The starting design is an 84-residue minibinder that lays a five-stranded sheet against helices and a loop of its target, a KfrA N-terminal DNA-binding domain-containing protein from Pseudomonadota.

Target: MARTADLLTADLFEVPVAVRPTPGALAVGPALRGLLSDILKRSPMTRHEVAARMSELTGEHISKHQLDSWTAESREGWRFPLEYLPALEETIHTHEITAWIADLRGARLSIGREALEAQLGRVAQMRDELARQERQLKKLLGEAQ

Starting design: SNESEKKLIAALEKNGYTYEVYFDEEDGDIVFYAKSKNGNLLNAALDEDGEVELVMIQYKNGDQEVLDIELEELMEVIKELAAQ

This is the structural model for those sequences.
Amino acid sequence: MARTADLLTADLFEVPVAVRPTPGALAVGPALRGLLSDILKRSPMTRHEVAARMSELTGEHISKHQLDSWTAESREGWRFPLEYLPALEETIHTHEITAWIADLRGARLSIGREALEAQLGRVAQMRDELARQERQLKKLLGEAQ
Amino acid sequence: SNESEKKLIAALEKNGYTYEVYFDEEDGDIVFYAKSKNGNLLNAALDEDGEVELVMIQYKNGDQEVLDIELEELMEVIKELAAQ
């Protein structure tokens, strides 16, 4: 389910909505494959480097050719093992797939203390803006002076 | 190299696989993606010397297996997968 044109502003206050559970609504294979391909393309790491790090993190042998099998759109049928997702995301420093899954399920991913600190900063900015607006209103009403 | 590639193609054809062959310029490998009639998937790669670099199987139930095997054993795996 896609959001409308003013998505950036709406995200601050919008409640996540799960995908409606109609037949086929969670046939997400092509979307997952596309996301996997996209995040690998944006990474500065080569697929060999990604595979090597994933192998280290999982203790299993993962090769570049396996990554290619899981991500190429022409390789319909090959399944990305879910148990490798944490190693992949750690390796390329992303949470995009995990966040996408959360969104499908009507949840919003929060990432540790850093996510809370960023939100605290935004709340502080909104508080300051509201304080400024309050002062302007008081001035217009002629309070104190 | 070319000899190993021809053997692998011949085995896939003899056993009724549909398959694709690609040259991976980054690695210098010849890469095979094959599907048996009964729905098993095979991904194999040969290096420039014709040695096996990768054998990965995805069974039709979704289970995956990576094998550390030589070309002769791969030929037997191709037969066994097709016979299921």

At one end, the binder's Asp24, Asp27 and Asp29 meet the target's Lys64, His48 and His65, respectively. At the other, binder residues Leu41, Asn43, Met56 and Gln58 gather around target Trp78, while binder Glu20 and Tyr33 engage target Arg75. All structures and binding effects here are predicted by computer rather than measured at the bench.

Every swap is in the binder and is made on the current lead, initially the starting design.

## Mutant 1: D29V

Does D29V improve the predicted fit to the target?

Result: No, predicted binding is about the same. Asp29, on strand 2, hydrogen-bonds to target His65, which valine only grazes. Binder Asp27 picks up a hydrogen bond to that histidine and Glu26 gains one to target His48, which may compensate. The swap is not kept.

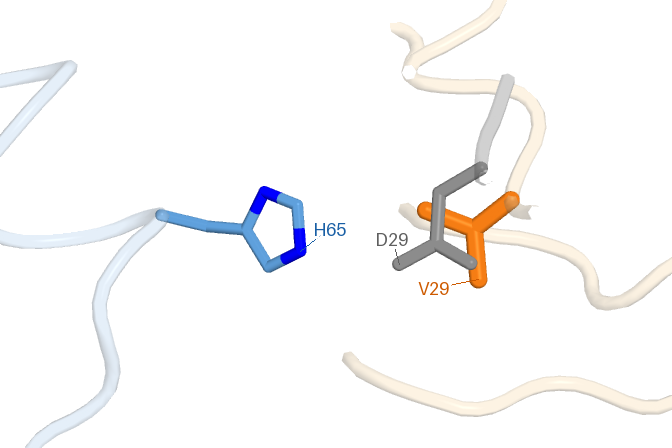
D29V beside target His65, with the old side chain gray, the new one orange and the target's residues blue. Here and below, any dashes link polar atoms that lie close in one sampled model; some don't hold up in repeat predictions, and the text doesn't count them.

## Mutant 2: E26A, L41V, Q58I

Where do E26A, L41V and Q58I together belong: stronger binder, weaker binder or no change?

Result: A far weaker binder, by prediction. In the lead, Glu26 rests against target His48, Leu41 covers target Gly77 and Trp78, and Gln58 hydrogen-bonds to the target backbone at Gly77 and Arg79. The mutant cannot be placed reliably, so its contacts are unknown. Isoleucine's side chain cannot make glutamine's hydrogen bonds, but any of the swaps could be responsible. All are dropped.

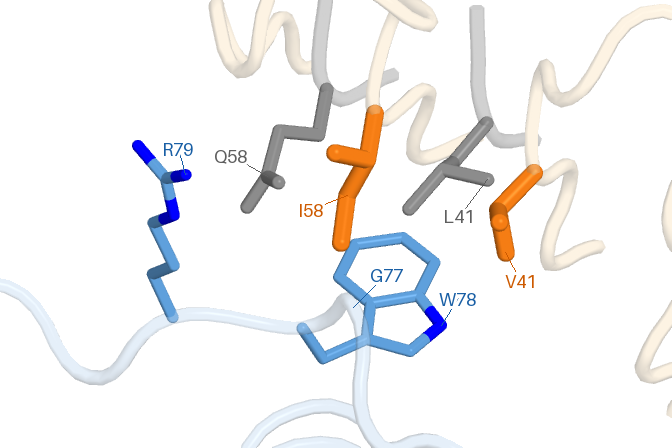
Q58I and L41V with target Gly77, Trp78 and Arg79.

## Mutant 3: L42F

Does L42F favour binding or disfavour it?

Result: Neither, the prediction suggests, and the lead stands. Both side chains at this strand 3 position only brush target Trp78. Neighbours along a strand point in opposite directions, so with positions 41 and 43 facing the target, this one probably faces away.

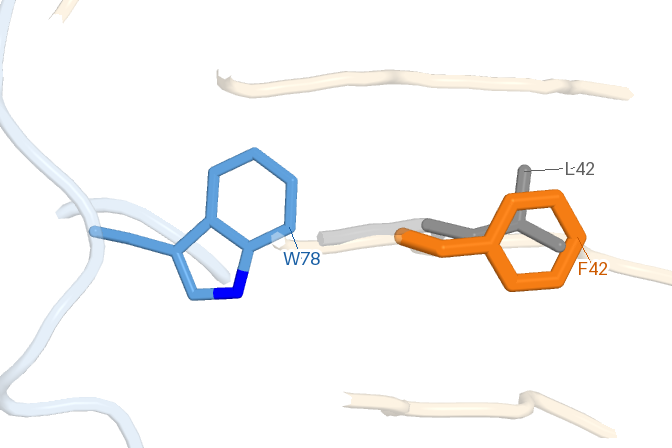
L42F with target Trp78.

## Mutant 4: I57L

Is the I57L mutant expected to bind more tightly than the current lead?

Result: No, about as tightly. Moving the branch in this strand 4 side chain preserves its hydrophobic character and its marginal contact with target Trp78. Ile57 stays.

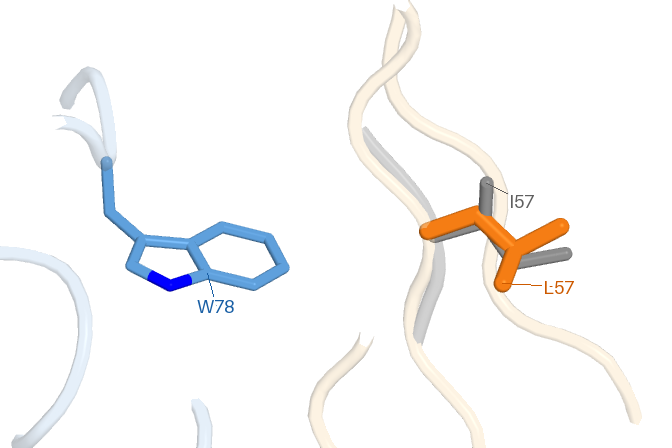
I57L with target Trp78.

## Mutant 5: Y33E

Would you say Y33E is predicted to improve on the current lead?

Result: No, the two are roughly equal. Tyr33, on strand 2, hydrogen-bonds to target Ser69 and lies against it and Arg75. Glutamate gives this up and merely skims target Ser74. Elsewhere, contacts with target Gly77 go, but gains such as a salt bridge from binder Lys35 to target Glu76 may balance the losses. The lead stands.

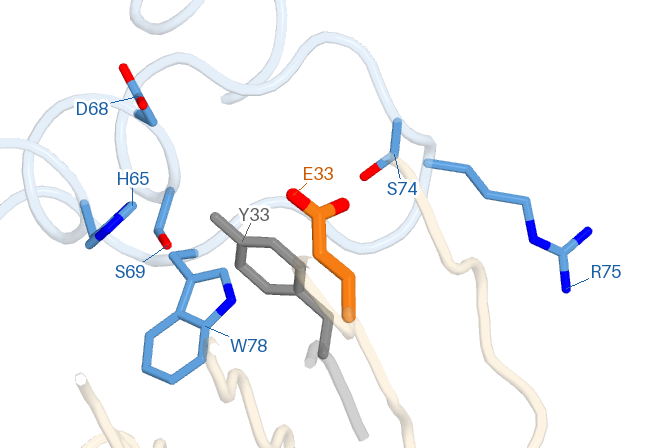
Y33E among target residues including Ser69, Ser74 and Arg75.

## Mutant 6: N43A

Does N43A make the modelled interface more complementary?

Result: Yes, predicted binding improves. Asn43, on strand 3, hydrogen-bonds to target Ser69 and touches Trp78; alanine keeps only the tryptophan contact. Binder Tyr33 also leaves target Ser69, while binder Asp29 and Ala45 settle against target His65. A buried amide must shed water, so its hydrogen bond may have been worth little, and a methyl group may let the sheet sit closer. This mutant becomes the current lead.

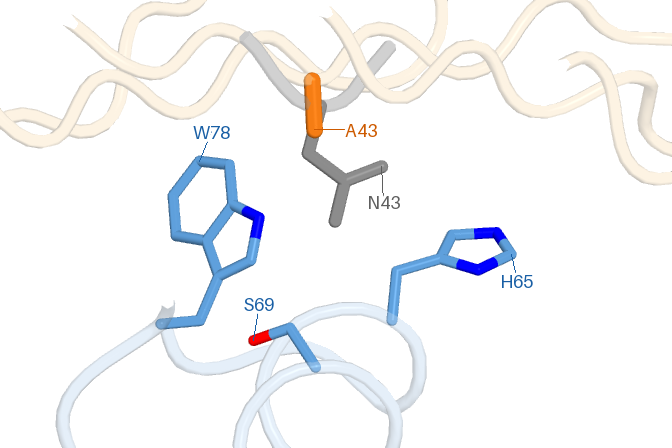
N43A with target His65, Ser69 and Trp78.

## Mutant 7: Y33D

Which bin does Y33D fall into: stronger, weaker or no change?

Result: No real change is predicted. Tyr33 now leans on target Arg75 and Trp78. Aspartate forms a salt bridge with the first and a hydrogen bond with the second, and binder Gln64 gains a hydrogen bond to target Trp70. However, binder Glu20 loses its bridge to that arginine, which may simply be trading partners. The lead keeps tyrosine.

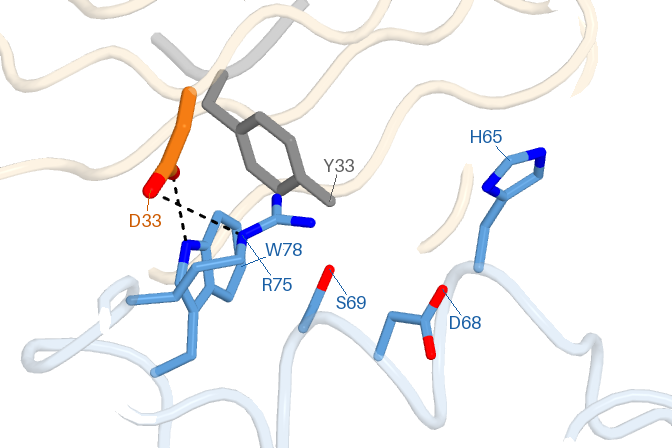
Y33D among target residues including Arg75 and Trp78.

## Mutant 8: D24K, D29E, Q64H

Do D24K, D29E and Q64H together favour binding or disfavour it?

Result: They are predicted to disfavour it. On strand 1, Lys24 pairs with target Asp68 but puts a positive charge beside target Lys64, formerly its position's salt-bridge partner. Glu29 keeps the hydrogen bond to target His65 without the packing. Binder His64 touches target Pro81 where glutamine bonded to the backbone of target Arg79. Binder Asp27 also loses its links to target His48 and Lys64. The charge reversal is a plausible cause, though it is not isolated. None is kept.

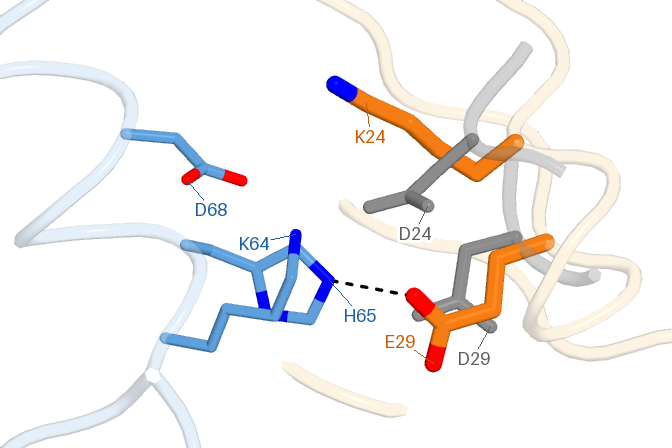
D24K and D29E with target Lys64, His65 and Asp68.

## Mutant 9: E26D, Y33D, D47N

With E26D, Y33D and D47N, is the binder computed to hold on more tightly than the current lead?

Result: No, just about as tightly. Asp33 again bonds to target Arg75 and Trp78. In the binder's loops, Asp26 hardly reaches target Lys64, much like the glutamate it replaces, and position 47 makes no lasting target contact either way. The added bonds bring no clear benefit, and the lead stands.

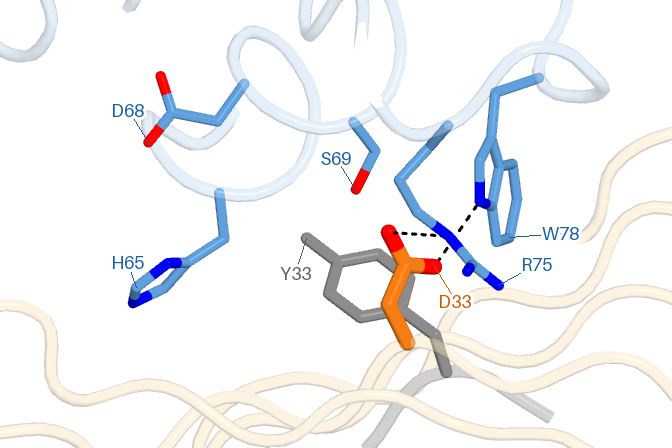
Y33D with nearby target residues, including Ser69, Arg75 and Trp78.

## Mutant 10: Y22F

Can you tell whether Y22F is a predicted improvement on the current lead?

Result: No improvement; it is roughly equal. With or without its hydroxyl, this strand 1 ring makes only glancing contact with target Arg75. The lead is unchanged.

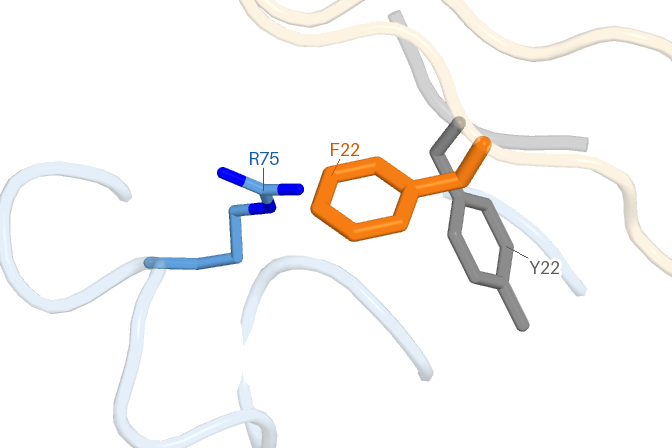
Y22F with target Arg75.

## Mutant 11: Y22F, E26D, Y33D

Do Y22F, E26D and Y33D together improve the fit to the target?

Result: Yes, computed binding improves. Two marginal contacts become substantial: Phe22 lies against target Arg75, and Asp26 forms a salt bridge with target Lys64. Asp33 replaces binder Glu20 as the arginine's charge partner and hydrogen-bonds to target Trp78. Binder Met56, Gln64 and Val66 gain contacts with target Ser69, Trp70 and Gln66, respectively.

Neither Y22F nor Y33D helps alone, and E26D is not tested alone, so the credit goes to the combination. Perhaps ring and carboxylate together hold the arginine better than either can separately. All three join N43A in the current lead.

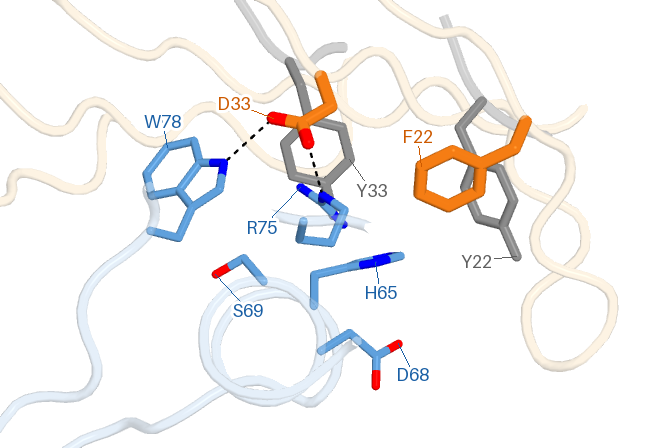
Y33D and Y22F among target residues including Arg75 and Trp78.

## Mutant 12: I57W

How would you sort I57W: stronger binder, weaker binder or no change?

Result: Weaker binder, as modelled. Like isoleucine, tryptophan here scarcely meets target Trp78, so its own contacts do not explain the drop. Binder Asp27 loses a salt bridge to target Lys64, possibly because the bulky ring disturbs the binder's fold. The swap is dropped.

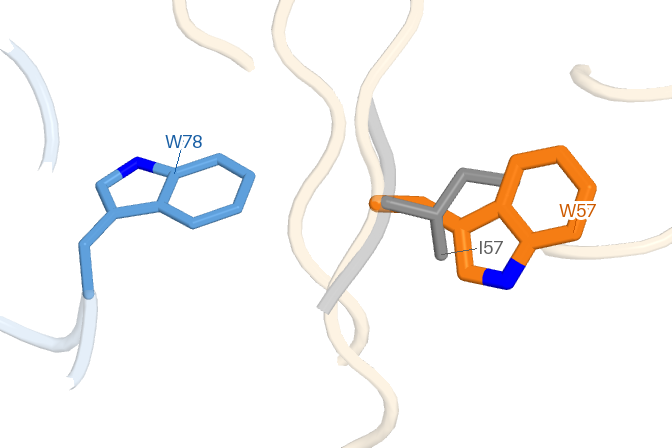
I57W with target Trp78.

## Mutant 13: L54F

Does L54F work for binding or against it?

Result: For it, according to the prediction. Leu54, on strand 4, rests on target His65. Phenylalanine keeps that contact and extends to target Gln66, although binder Met56 slips off target Ser69. The broad, flat ring probably covers this stretch of helix better. L54F enters the current lead.

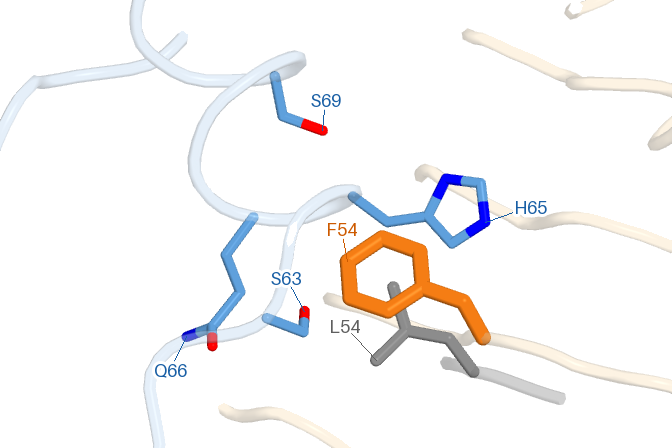
L54F with target Ser63, His65, Gln66 and Ser69.

## Mutant 14: L41E

Is the L41E mutant predicted to bind more tightly than the current lead?

Result: No, far less tightly. Leu41, on strand 3, covers target Gly77 and Trp78. Glutamate still touches the tryptophan and even hydrogen-bonds to it, but leaves the glycine. Binder Asp33 loses its own bond to that tryptophan, and binder Phe22 comes off target Arg75. Burying a charge in a nonpolar contact likely costs more than the new bond repays. Leu41 stays.

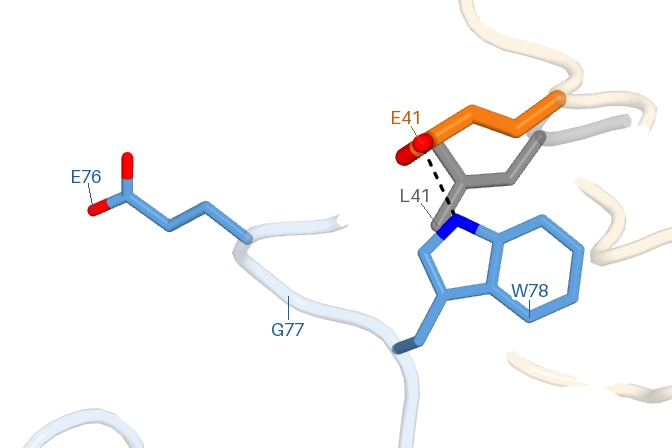
L41E with target Glu76, Gly77 and Trp78.

## Mutant 15: L41F, A43W, I57L

Would you expect L41F, A43W and I57L to improve on the current lead?

Result: No, they are a predicted step backward. Phe41 shifts from target Gly77 to Glu76, and Trp43 reaches target Asp68, Ser69 and Ala72, with both still touching target Trp78. Leu57 remains peripheral. Meanwhile, binder Phe22 loses its hold on target Arg75, as does binder Asp29 on target His65. The larger rings may prop the surfaces apart, though no single swap can be blamed. None is kept.

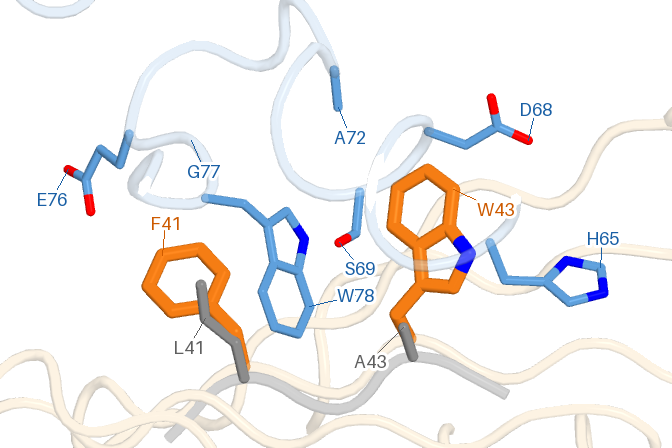
A43W and L41F among target residues including Ser69, Glu76 and Trp78.

## Mutant 16: E53S

Does E53S improve complementarity with the target?

Result: No, predicted binding is essentially unchanged. Glutamate and serine at this strand 4 position both sit at the fringe of target His65, so the charge seems to matter little. Glu53 stays.

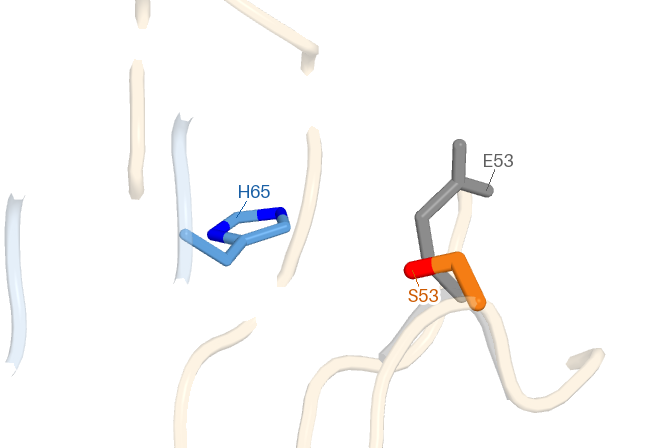
E53S with target His65.

## What the target wants

The best design is mutant 13, carrying Y22F, E26D, Y33D, N43A and L54F. It is predicted to bind far better than the starting design, with a confidently modelled interface.

Final design: SNESEKKLIAALEKNGYTYEVFFDEDDGDIVFDAKSKNGNLLAAALDEDGEVEFVMIQYKNGDQEVLDIELEELMEVIKELAAQ

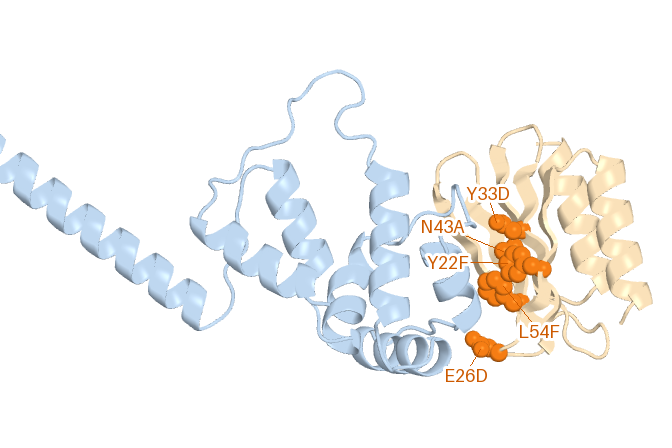
The final complex, with the target pale blue, the binder pale orange and the side chains that differ from the start as orange spheres.

Around target Trp78, the predictions favour a nonpolar surface of modest bulk: binder Leu41, Met56 and a small Ala43. Beside it, binder Gln58 and Gln64 hydrogen-bond to the target loop's backbone, though neither is tested alone. Against target His65 and Gln66, an aromatic ring at binder position 54 does better than leucine.

The target's positive charges are met by acids, with binder Asp24 and Asp27 at Lys64 and binder Asp33, alongside Phe22, at Arg75. Phe22, Asp26 and Asp33 are favoured as a set, although Asp26 is not among the final interface contacts.

The predictions argue most clearly against glutamate at binder position 41, and also against tryptophan at 57. Less certainly, because the swaps come in groups, they discourage large rings at 41 and 43, a positive charge facing target Lys64, and loss of the backbone-binding glutamines.